# Designing a minibinder against a Panacea domain protein

The target was the antitoxin SocA-like Panacea domain-containing protein from Actinomycetes.

Target sequence: MAYVPTLIANNVLNRAFAEKYRISPMKLQKILYFAAAEYQKNTGKSLFSERFETWQYGPVLRSVYSEFRPFSRDFITRFAKDAENQSHMINESADPALQRVLDTVWSATKGHSAVDLSRITHMENSAWDKSFQNEQPFLSSDHIAADDTYRRELGLTTA

Starting minibinder sequence: MTLRERLERLEREAEEAAESPDPVAAAERLARIAREIYEEAKDDPEDAQRARDILNFFISIRELVERRERRRRDDDDDDQ

Predicted complex (target, then binder):
Amino acid sequence: MAYVPTLIANNVLNRAFAEKYRISPMKLQKILYFAAAEYQKNTGKSLFSERFETWQYGPVLRSVYSEFRPFSRDFITRFAKDAENQSHMINESADPALQRVLDTVWSATKGHSAVDLSRITHMENSAWDKSFQNEQPFLSSDHIAADDTYRRELGLTTA
Amino acid sequence: MTLRERLERLEREAEEAAESPDPVAAAERLARIAREIYEEAKDDPEDAQRARDILNFFISIRELVERRERRRRDDDDDDQ
């Protein structure tokens, strides 16, 4: 059930390109974090097999960073590609929980700047905050699952 | 220029700073840019709080980075 991060990144980019939203590598990383946190809350499963790294400006998936590094002062204009220069994404109809999470998180984040999303990942007692204060290089899966600090800021409060 | 557009410029600067060989200097520069944005937005009631939050965020990052760099030098006499 755990997904390759660049494939899920393409599912997010597909929304951004279709709606004509500009999205930087930094913004993409934060959206992927909120998607991972929501997916784990909704399903009990980790979204990604790769762990988020504890970077100064928020959680980062190394594989996604490496793929989109050419856009580091710009907005992303292409999908992630495999070694044969082909683009793939996850078939969301095969995982309705993934579809709901991506739709919900995209709607909640698309109007925010990457800087504001980064600030939100830094909220007191967030998964990032716990890892950064303890100088841990990776975010803990248990902390991501428990992290609800971003939900009010993103309008993701549920009964 | 809207607050959102100014924050997008700050975001590009922050992405560049992630590769900086001097993380303290990079954090200081970003805090200065965030302050300039706040000074431009502070009299607009719709934007002021968001701009203040962003400024405080970059200030707190600067302080955290400074403290971690001092701790890594193992300077037990520093309080940072």
């Amino acid at each position: 059930m755990a997904y390759v991060p660049t494939l899920i990144a393409n599912n997010v980019l597909n929304r951004a390109f279709a709606e004509k939203y500009r999205i930087s590598p930094m913004k993409l990383q934060k959206i992927l974090y909120f998607a991972a946190a929501e997916y784990q809350k909704n399903t009990g499963k980790s979204l990604f097999s790769e762990r988020f790294e504890t970077w100064q400006y928020g959680p980062v998936l190394r594989s996604v960073y490496s793929e989109f590094r050419p856009f580091s002062r710009d907005f992303i204009t292409r999908f992630a590609k495999d070694a044969e220069n082909q683009s793939h994404m996850i078939n969301e109809s095969a995982d309705p929980a993934l579809q709901r999470v991506l739709d919900t998180v995209w709607s909640a984040t698309k109007g925010h700047s990457a800087v504001d999303l980064s600030r939100i990942t830094h909220m007191e007692n967030s998964a990032w905050d716990k890892s950064f204060q303890n100088e841990q290089p990776f975010l803990s899966s248990d902390h991501i699952a428990a992290d609800d600090t971003y939900r009010r800021e993103l309008g993701l409060t549920t009964a | 220029m809207t607050l959102r557009e100014r924050l997008e410029r700050l975001e590009r600067e922050a992405e560049e700073a992630a590769e900086s060989p001097d993380p303290v200097a990079a954090a200081e520069r970003l805090a200065r840019i965030a302050r300039e944005i706040y000074e431009e937005a502070k009299d607009d009631p719709e934007d002021a709080q968001r701009a203040r939050d962003i400024l405080n965020f970059f200030i707190s990052i600067r302080e955290l980075v400074e403290r971690r760099e001092r701790r890594r030098r193992d300077d037990d006499d520093d309080d940072q």

All structures and outcomes described here were computed predictions, not measurements.

## Design 1: Isoleucine at position 65

The first design put isoleucine in place of Val65, which sat in the binder's third helix against the target's Gln56. It ranked about level with the starting design, which remained the best so far. Ile65 still touched Gln56, while binder Ile61 no longer did, so the extra methyl group apparently brought no net benefit.

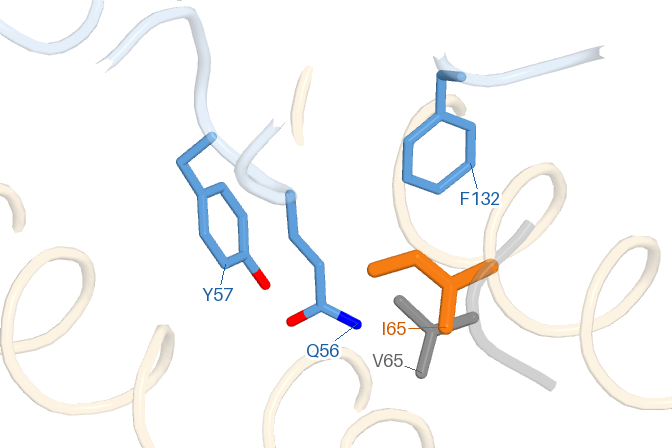
Isoleucine (orange) in place of Val65 (gray), with target Gln56, Tyr57 and Phe132 in blue. In every panel, a dashed line is a polar contact in that particular model; the discussion ignores those that don't recur across predictions.

## Design 2: Lysine at position 16

Lysine went in place of Glu16, a first-helix residue that formed a salt bridge with target Arg73. Predicted binding was essentially unchanged, and the substitution was not kept. Lys16 lay against Arg73 despite the reversed charge, suggesting that the bridge had contributed little.

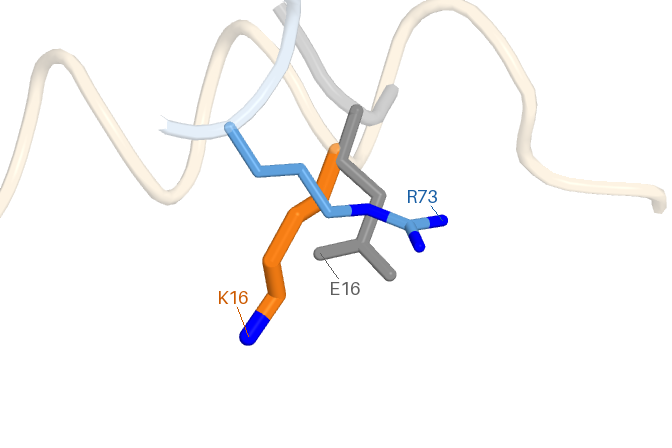
Lysine in place of Glu16, with target Arg73.

## Design 3: Tyrosine at position 8

In the first helix, Glu8 paired with the charge of target Arg22 and rested on target Phe75. With tyrosine in its place, the design ranked about the same and was set aside. Tyr8 retained the Phe75 contact without the salt bridge, so this charge pair also seemed dispensable.

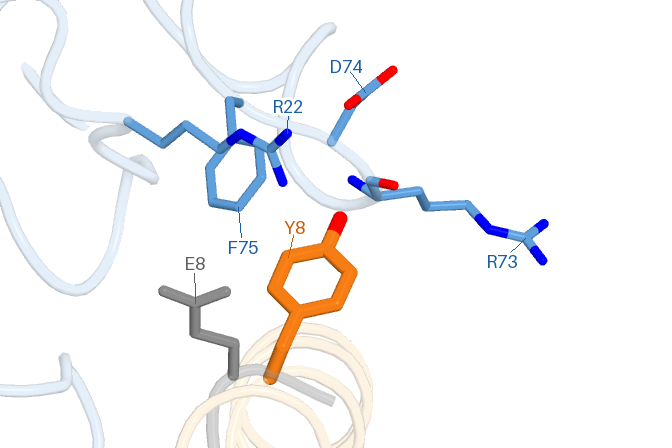
Tyrosine in place of Glu8, with target Arg22, Arg73, Asp74 and Phe75.

## Design 4: Asparagine at position 57

This design had asparagine in place of Phe57, whose ring extended from the third helix onto target Ser118, Arg119 and His122. It ranked far lower than the best design so far and was discarded. The binder could not be placed reliably on the target. A small polar amide probably could not replace the ring's broad packing surface.

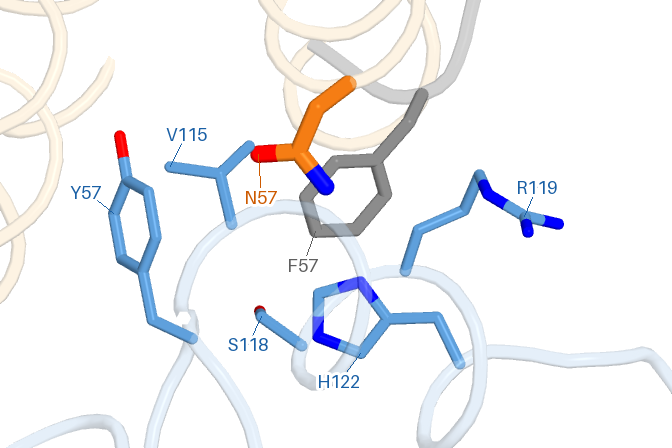
Asparagine in place of Phe57, with target Tyr57, Val115, Ser118, Arg119 and His122.

## Design 5: Lysine at position 30

Lysine was put in place of Leu30, a second-helix residue that leaned on target Tyr57. The design was predicted to bind far more weakly, so leucine stayed. Lys30 only grazed Tyr57, and the binder shifted: its Glu8 lost target Arg22, and its Glu11 lost target Ser24 and Ala114. A charged side chain likely disturbed the nonpolar packing that positioned the helices.

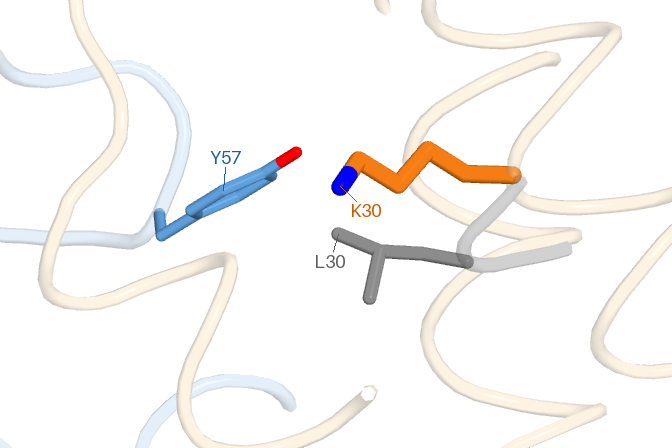
Lysine in place of Leu30, with target Tyr57.

## Design 6: Phenylalanine at position 30

Phenylalanine in place of Leu30 changed the same contact with target Tyr57. This design ranked far worse and was dropped. Phe30 made no consistent target contact, binder Glu11 and Ala14 lost their partners, and binder Asp53 approached the like charge of target Asp116. Hydrophobicity alone was evidently insufficient; leucine's size and shape probably mattered too.

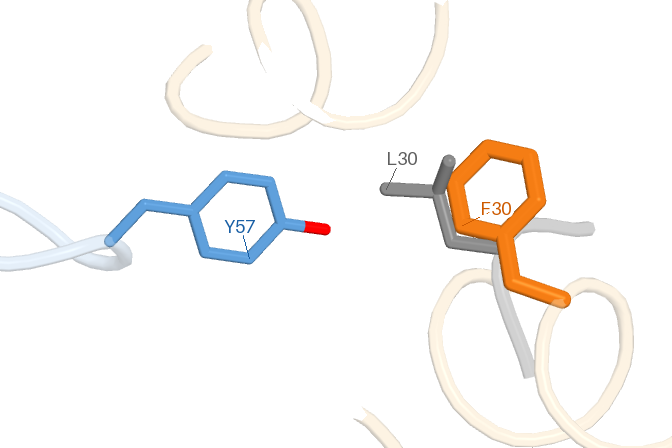
Phenylalanine in place of Leu30, with target Tyr57.

## Design 7: Histidine at 4 and asparagine at 23

Histidine in place of Arg4, in the first helix, accompanied asparagine in place of Pro23, in the second. The old residues had just brushed target Gly111 and Gln56, respectively. The design ranked lower, and neither substitution was kept.

His4 had no lasting target contact, while Asn23 made backbone hydrogen bonds with target Gln56 and Tyr57. Binder Pro21 also gained contacts, but the first helix lost others, including the bond from Glu11 to target Ser24. The losses may have outweighed the gains, though neither substitution could be blamed individually.

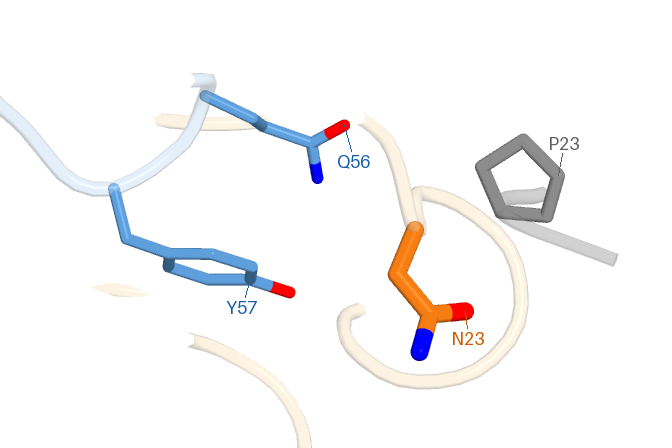
Asparagine in place of Pro23, with target Gln56 and Tyr57.

## Design 8: Tryptophan at 13 and isoleucine at 57

Tryptophan went in place of Glu13, which scarcely reached target Arg73 from the first helix, and isoleucine in place of Phe57, the ring on target Ser118, Arg119 and His122. The design ranked far lower and was abandoned. No dependable bound arrangement emerged. Given design 4, losing the ring was the likelier cause, although Trp13 may have contributed.

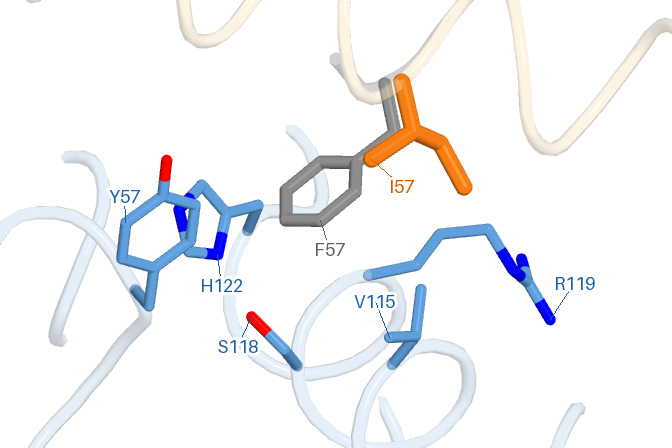
Isoleucine in place of Phe57, with target Tyr57, Val115, Ser118, Arg119 and His122.

## Design 9: Aspartate at 12 and histidine at 50

Aspartate in place of Arg12, a first-helix neighbor of target Arg73, came with histidine in place of Arg50, a third-helix salt-bridge partner of target Asp116. The ranking hardly moved, so both arginines stayed. Asp12 still lay against Arg73, whereas His50 only skimmed Asp116. Either the bridge mattered little or the changes offset each other.

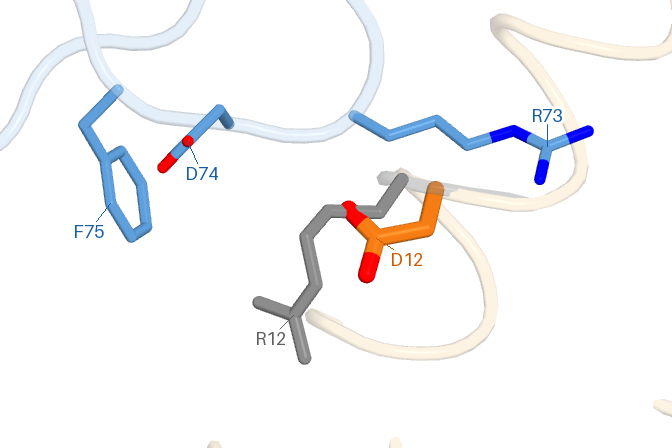
Aspartate in place of Arg12, with target Arg73, Asp74 and Phe75.

## Design 10: Isoleucine at position 27

Ala27, in the second helix, lightly touched target Gln56 and Tyr57. With isoleucine in its place, the design was predicted to bind much more weakly and was rejected. Ile27 engaged those residues no more closely, but the binder moved, separating its Glu11 from target Ser24 and its Ala14 from target Met26. There was probably too little room for a branched side chain.

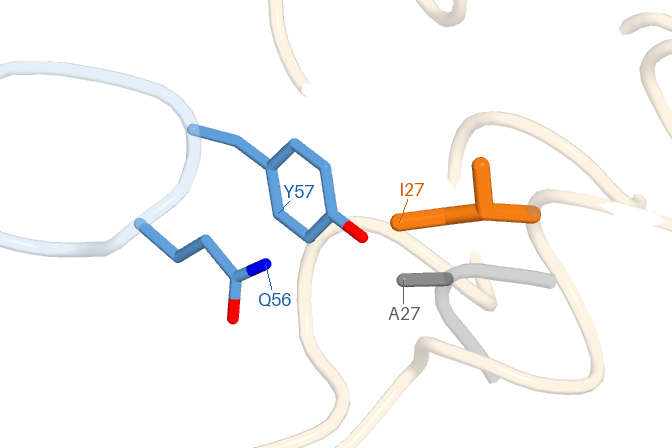
Isoleucine in place of Ala27, with target Gln56 and Tyr57.

## Design 11: Aspartate at 16 and glutamine at 57

Aspartate in place of Glu16 shortened the partner of target Arg73, while glutamine in place of Phe57 changed the residue facing target Ser118, Arg119 and His122. The pair ranked far worse and was not retained. The modelled complex was too uncertain to interpret. Since position 16 had tolerated even lysine, the missing ring was the more plausible cause.

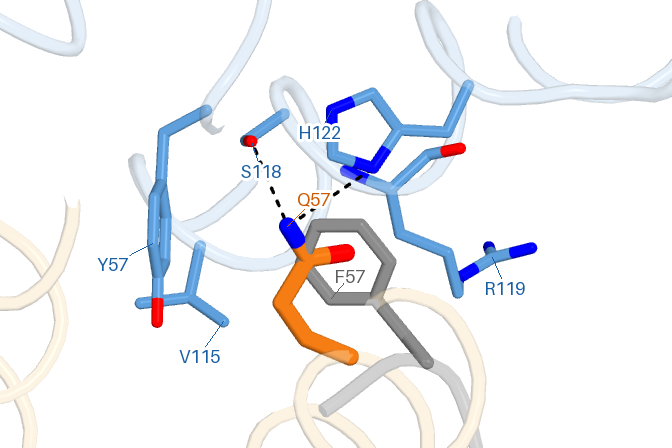
Glutamine in place of Phe57, with target Tyr57, Val115, Ser118, Arg119 and His122.

## Design 12: Glutamate at position 67

Glutamate was introduced in place of Arg67, which made glancing contact with target Gln133 from the third helix. Predicted binding stayed about the same, and arginine remained. Glu67 found no regular partner on the target, consistent with a peripheral position where charge mattered little.

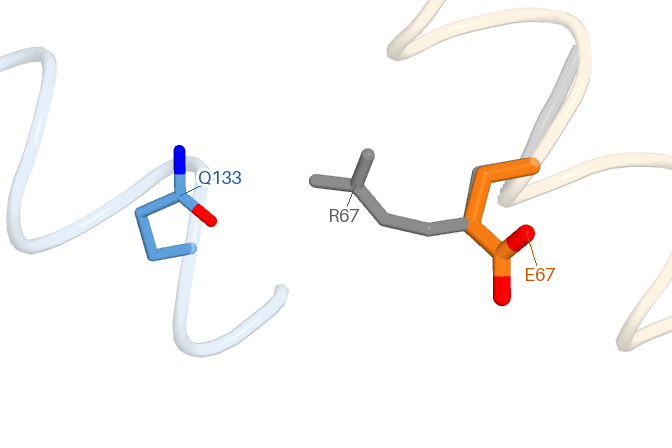
Glutamate in place of Arg67, with target Gln133.

## Design 13: Phenylalanine at 50 and valine at 61

The third helix received phenylalanine in place of Arg50, the partner of target Asp116, and valine in place of Ile61, which nestled against target Gln56, Tyr57 and His122. The design ranked about equal to the best so far and did not replace it.

Phe50 touched Asp116 without a salt bridge. Val61 kept only the contact with target Tyr57, which binder Phe57 now also reached. That added packing may have compensated for the smaller side chain.

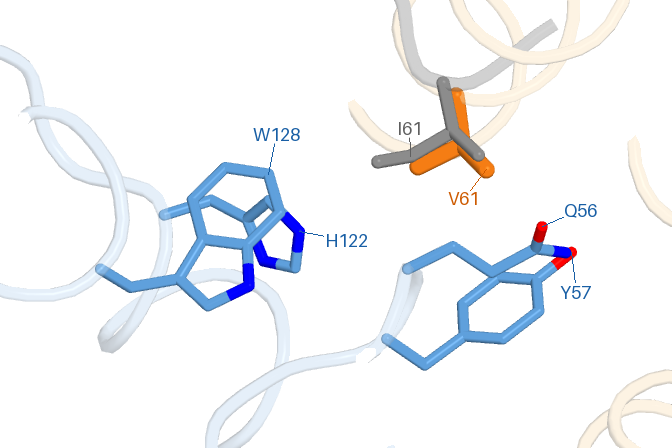
Valine in place of Ile61, with target Gln56, Tyr57, His122 and Trp128.

## Design 14: Glutamine at 8 and glutamate at 61

Glutamine in place of Glu8, beside target Arg22 and Phe75, was combined with glutamate in place of Ile61, beside target Gln56, Tyr57 and His122. The design ranked worse, and both substitutions were dropped.

Gln8 lost the salt bridge and most of its contact with Phe75. Glu61 stayed against Tyr57 and hydrogen-bonded to Gln56 and His122. Partly burying a charge may have cost more than those bonds repaid, although the losses at position 8 could also have mattered.

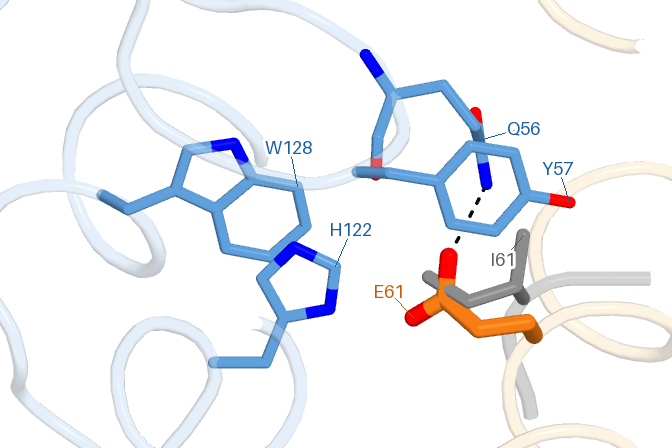
Glutamate in place of Ile61, with target Gln56, Tyr57, His122 and Trp128.

## Design 15: Aspartate at 16 and leucine at 57

Aspartate again went in place of Glu16, opposite target Arg73, now with leucine in place of Phe57, opposite target Ser118, Arg119 and His122. The design was predicted to bind far more weakly and was discarded.

Asp16 preserved the salt bridge. Leu57 touched target Val115, Ser118 and Arg119 but missed His122, and several first-helix contacts disappeared. As with the other replacements for Phe57, this suggested a need for the aromatic ring's reach and flat face.

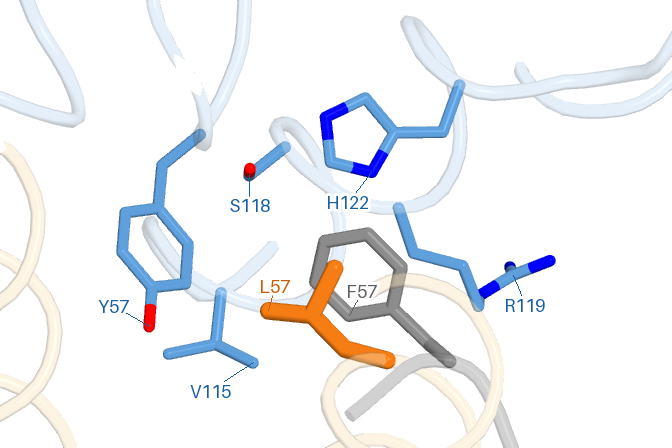
Leucine in place of Phe57, with target Tyr57, Val115, Ser118, Arg119 and His122.

## Design 16: Aspartate at 13 and arginine at 19

The first helix took aspartate in place of Glu13, which grazed target Arg73, and arginine in place of Glu19, which hydrogen-bonded to target Tyr65 and formed a salt bridge with target Arg69. The design ranked lower, leaving the starting sequence as the best so far.

Asp13 gained a salt bridge to Arg73, but Arg19 made neither of its predecessor's bonds, and binder Leu30 left target Tyr57. Reversing the charge near Arg69 was a likely cause, though it was not tested alone.

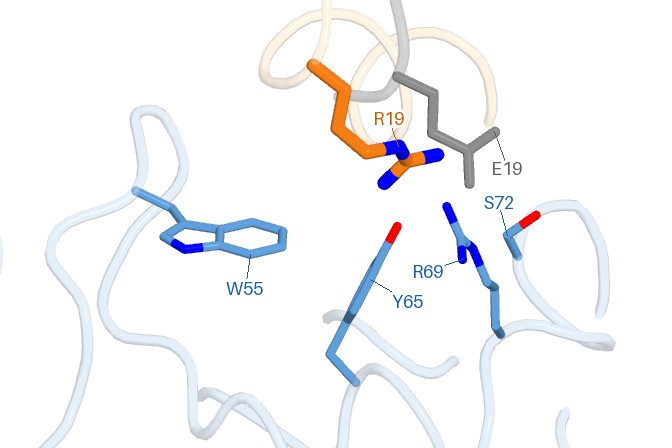
Arginine in place of Glu19, with target Trp55, Tyr65, Arg69 and Ser72.

## Design 17: Glutamate at position 18

Glutamate went in place of Ala18, a first-helix residue with no consistent target contact. The design was predicted to bind more tightly and became the best so far.

Glu18 lay along target Trp55, Gln56 and Tyr57 and hydrogen-bonded to the backbone of the latter two. Loops often expose backbone NH groups that suit a carboxylate, so the longer side chain probably supplied an anchor beyond alanine's reach.

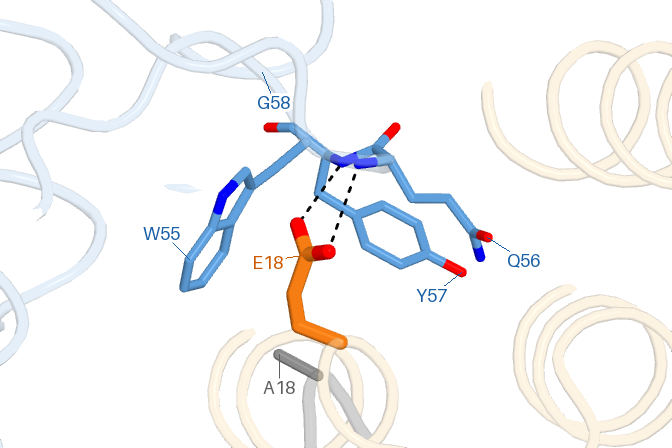
Glutamate in place of Ala18, with target Trp55, Gln56, Tyr57 and Gly58.

## Design 18: Lysine at 53 and glutamine at 61

With Glu18 carried forward, the third helix received lysine in place of Asp53, which touched target Arg119, and glutamine in place of Ile61, which touched target Gln56, Tyr57 and His122. The design ranked higher than design 17, and both substitutions were kept.

Gln61 remained against Tyr57 and hydrogen-bonded to Gln56, perhaps gaining a polar interaction without the cost of burying glutamate's charge. Lys53 sat against the similarly positive Arg119, a contact that did not explain the gain. Neither substitution was tested separately, so the credit belonged to the pair.

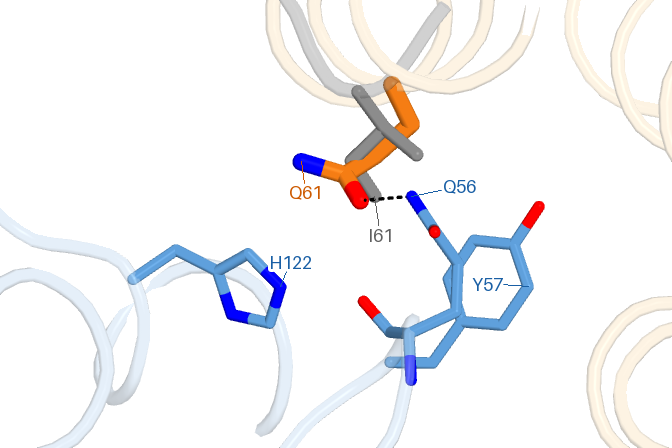
Glutamine in place of Ile61, with target Gln56, Tyr57 and His122.

## The resulting binder

Design 18 was the best overall, carrying Glu18, Lys53 and Gln61. It ranked far higher than the start, and its interface was predicted with confidence.

Final sequence: MTLRERLERLEREAEEAEESPDPVAAAERLARIAREIYEEAKDDPEDAQRARKILNFFISQRELVERRERRRRDDDDDDQ

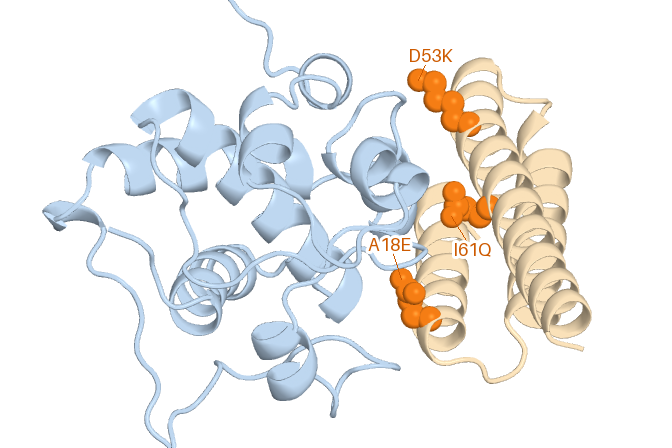
The final complex, with the target in pale blue, the binder in pale orange and the side chains that differ from the start as orange spheres.

## What the target wanted from a binder

The predictions favored a closely fitted nonpolar center, with binder Leu30, Phe57 and Phe58 around target Tyr57, and Phe57 also covering target Ser118, Arg119 and His122. Every design lacking that phenylalanine ranked far lower. Binder Ile54 and Leu64 extended the packing to target Val115 and Phe132, although they, like Phe58, were never varied.

Around this center, the predictions favored well-placed polar groups: glutamate at binder position 18 for the target's loop backbone, neutral glutamine at 61 for target Gln56 (in combination with Lys53), and probably glutamate at 19 for target Tyr65 and Arg69. Salt bridges from binder positions 8, 16 and 50 appeared replaceable.

The changes to avoid were removing the ring at binder position 57, putting lysine or phenylalanine at 30, adding bulk at 27 and, less certainly, placing a positive charge at 19 or a negative one at 61. Several lower-ranked designs also lost the hydrogen bond from binder Glu11 to target Ser24, suggesting that new contacts were most useful when they left the first helix seated.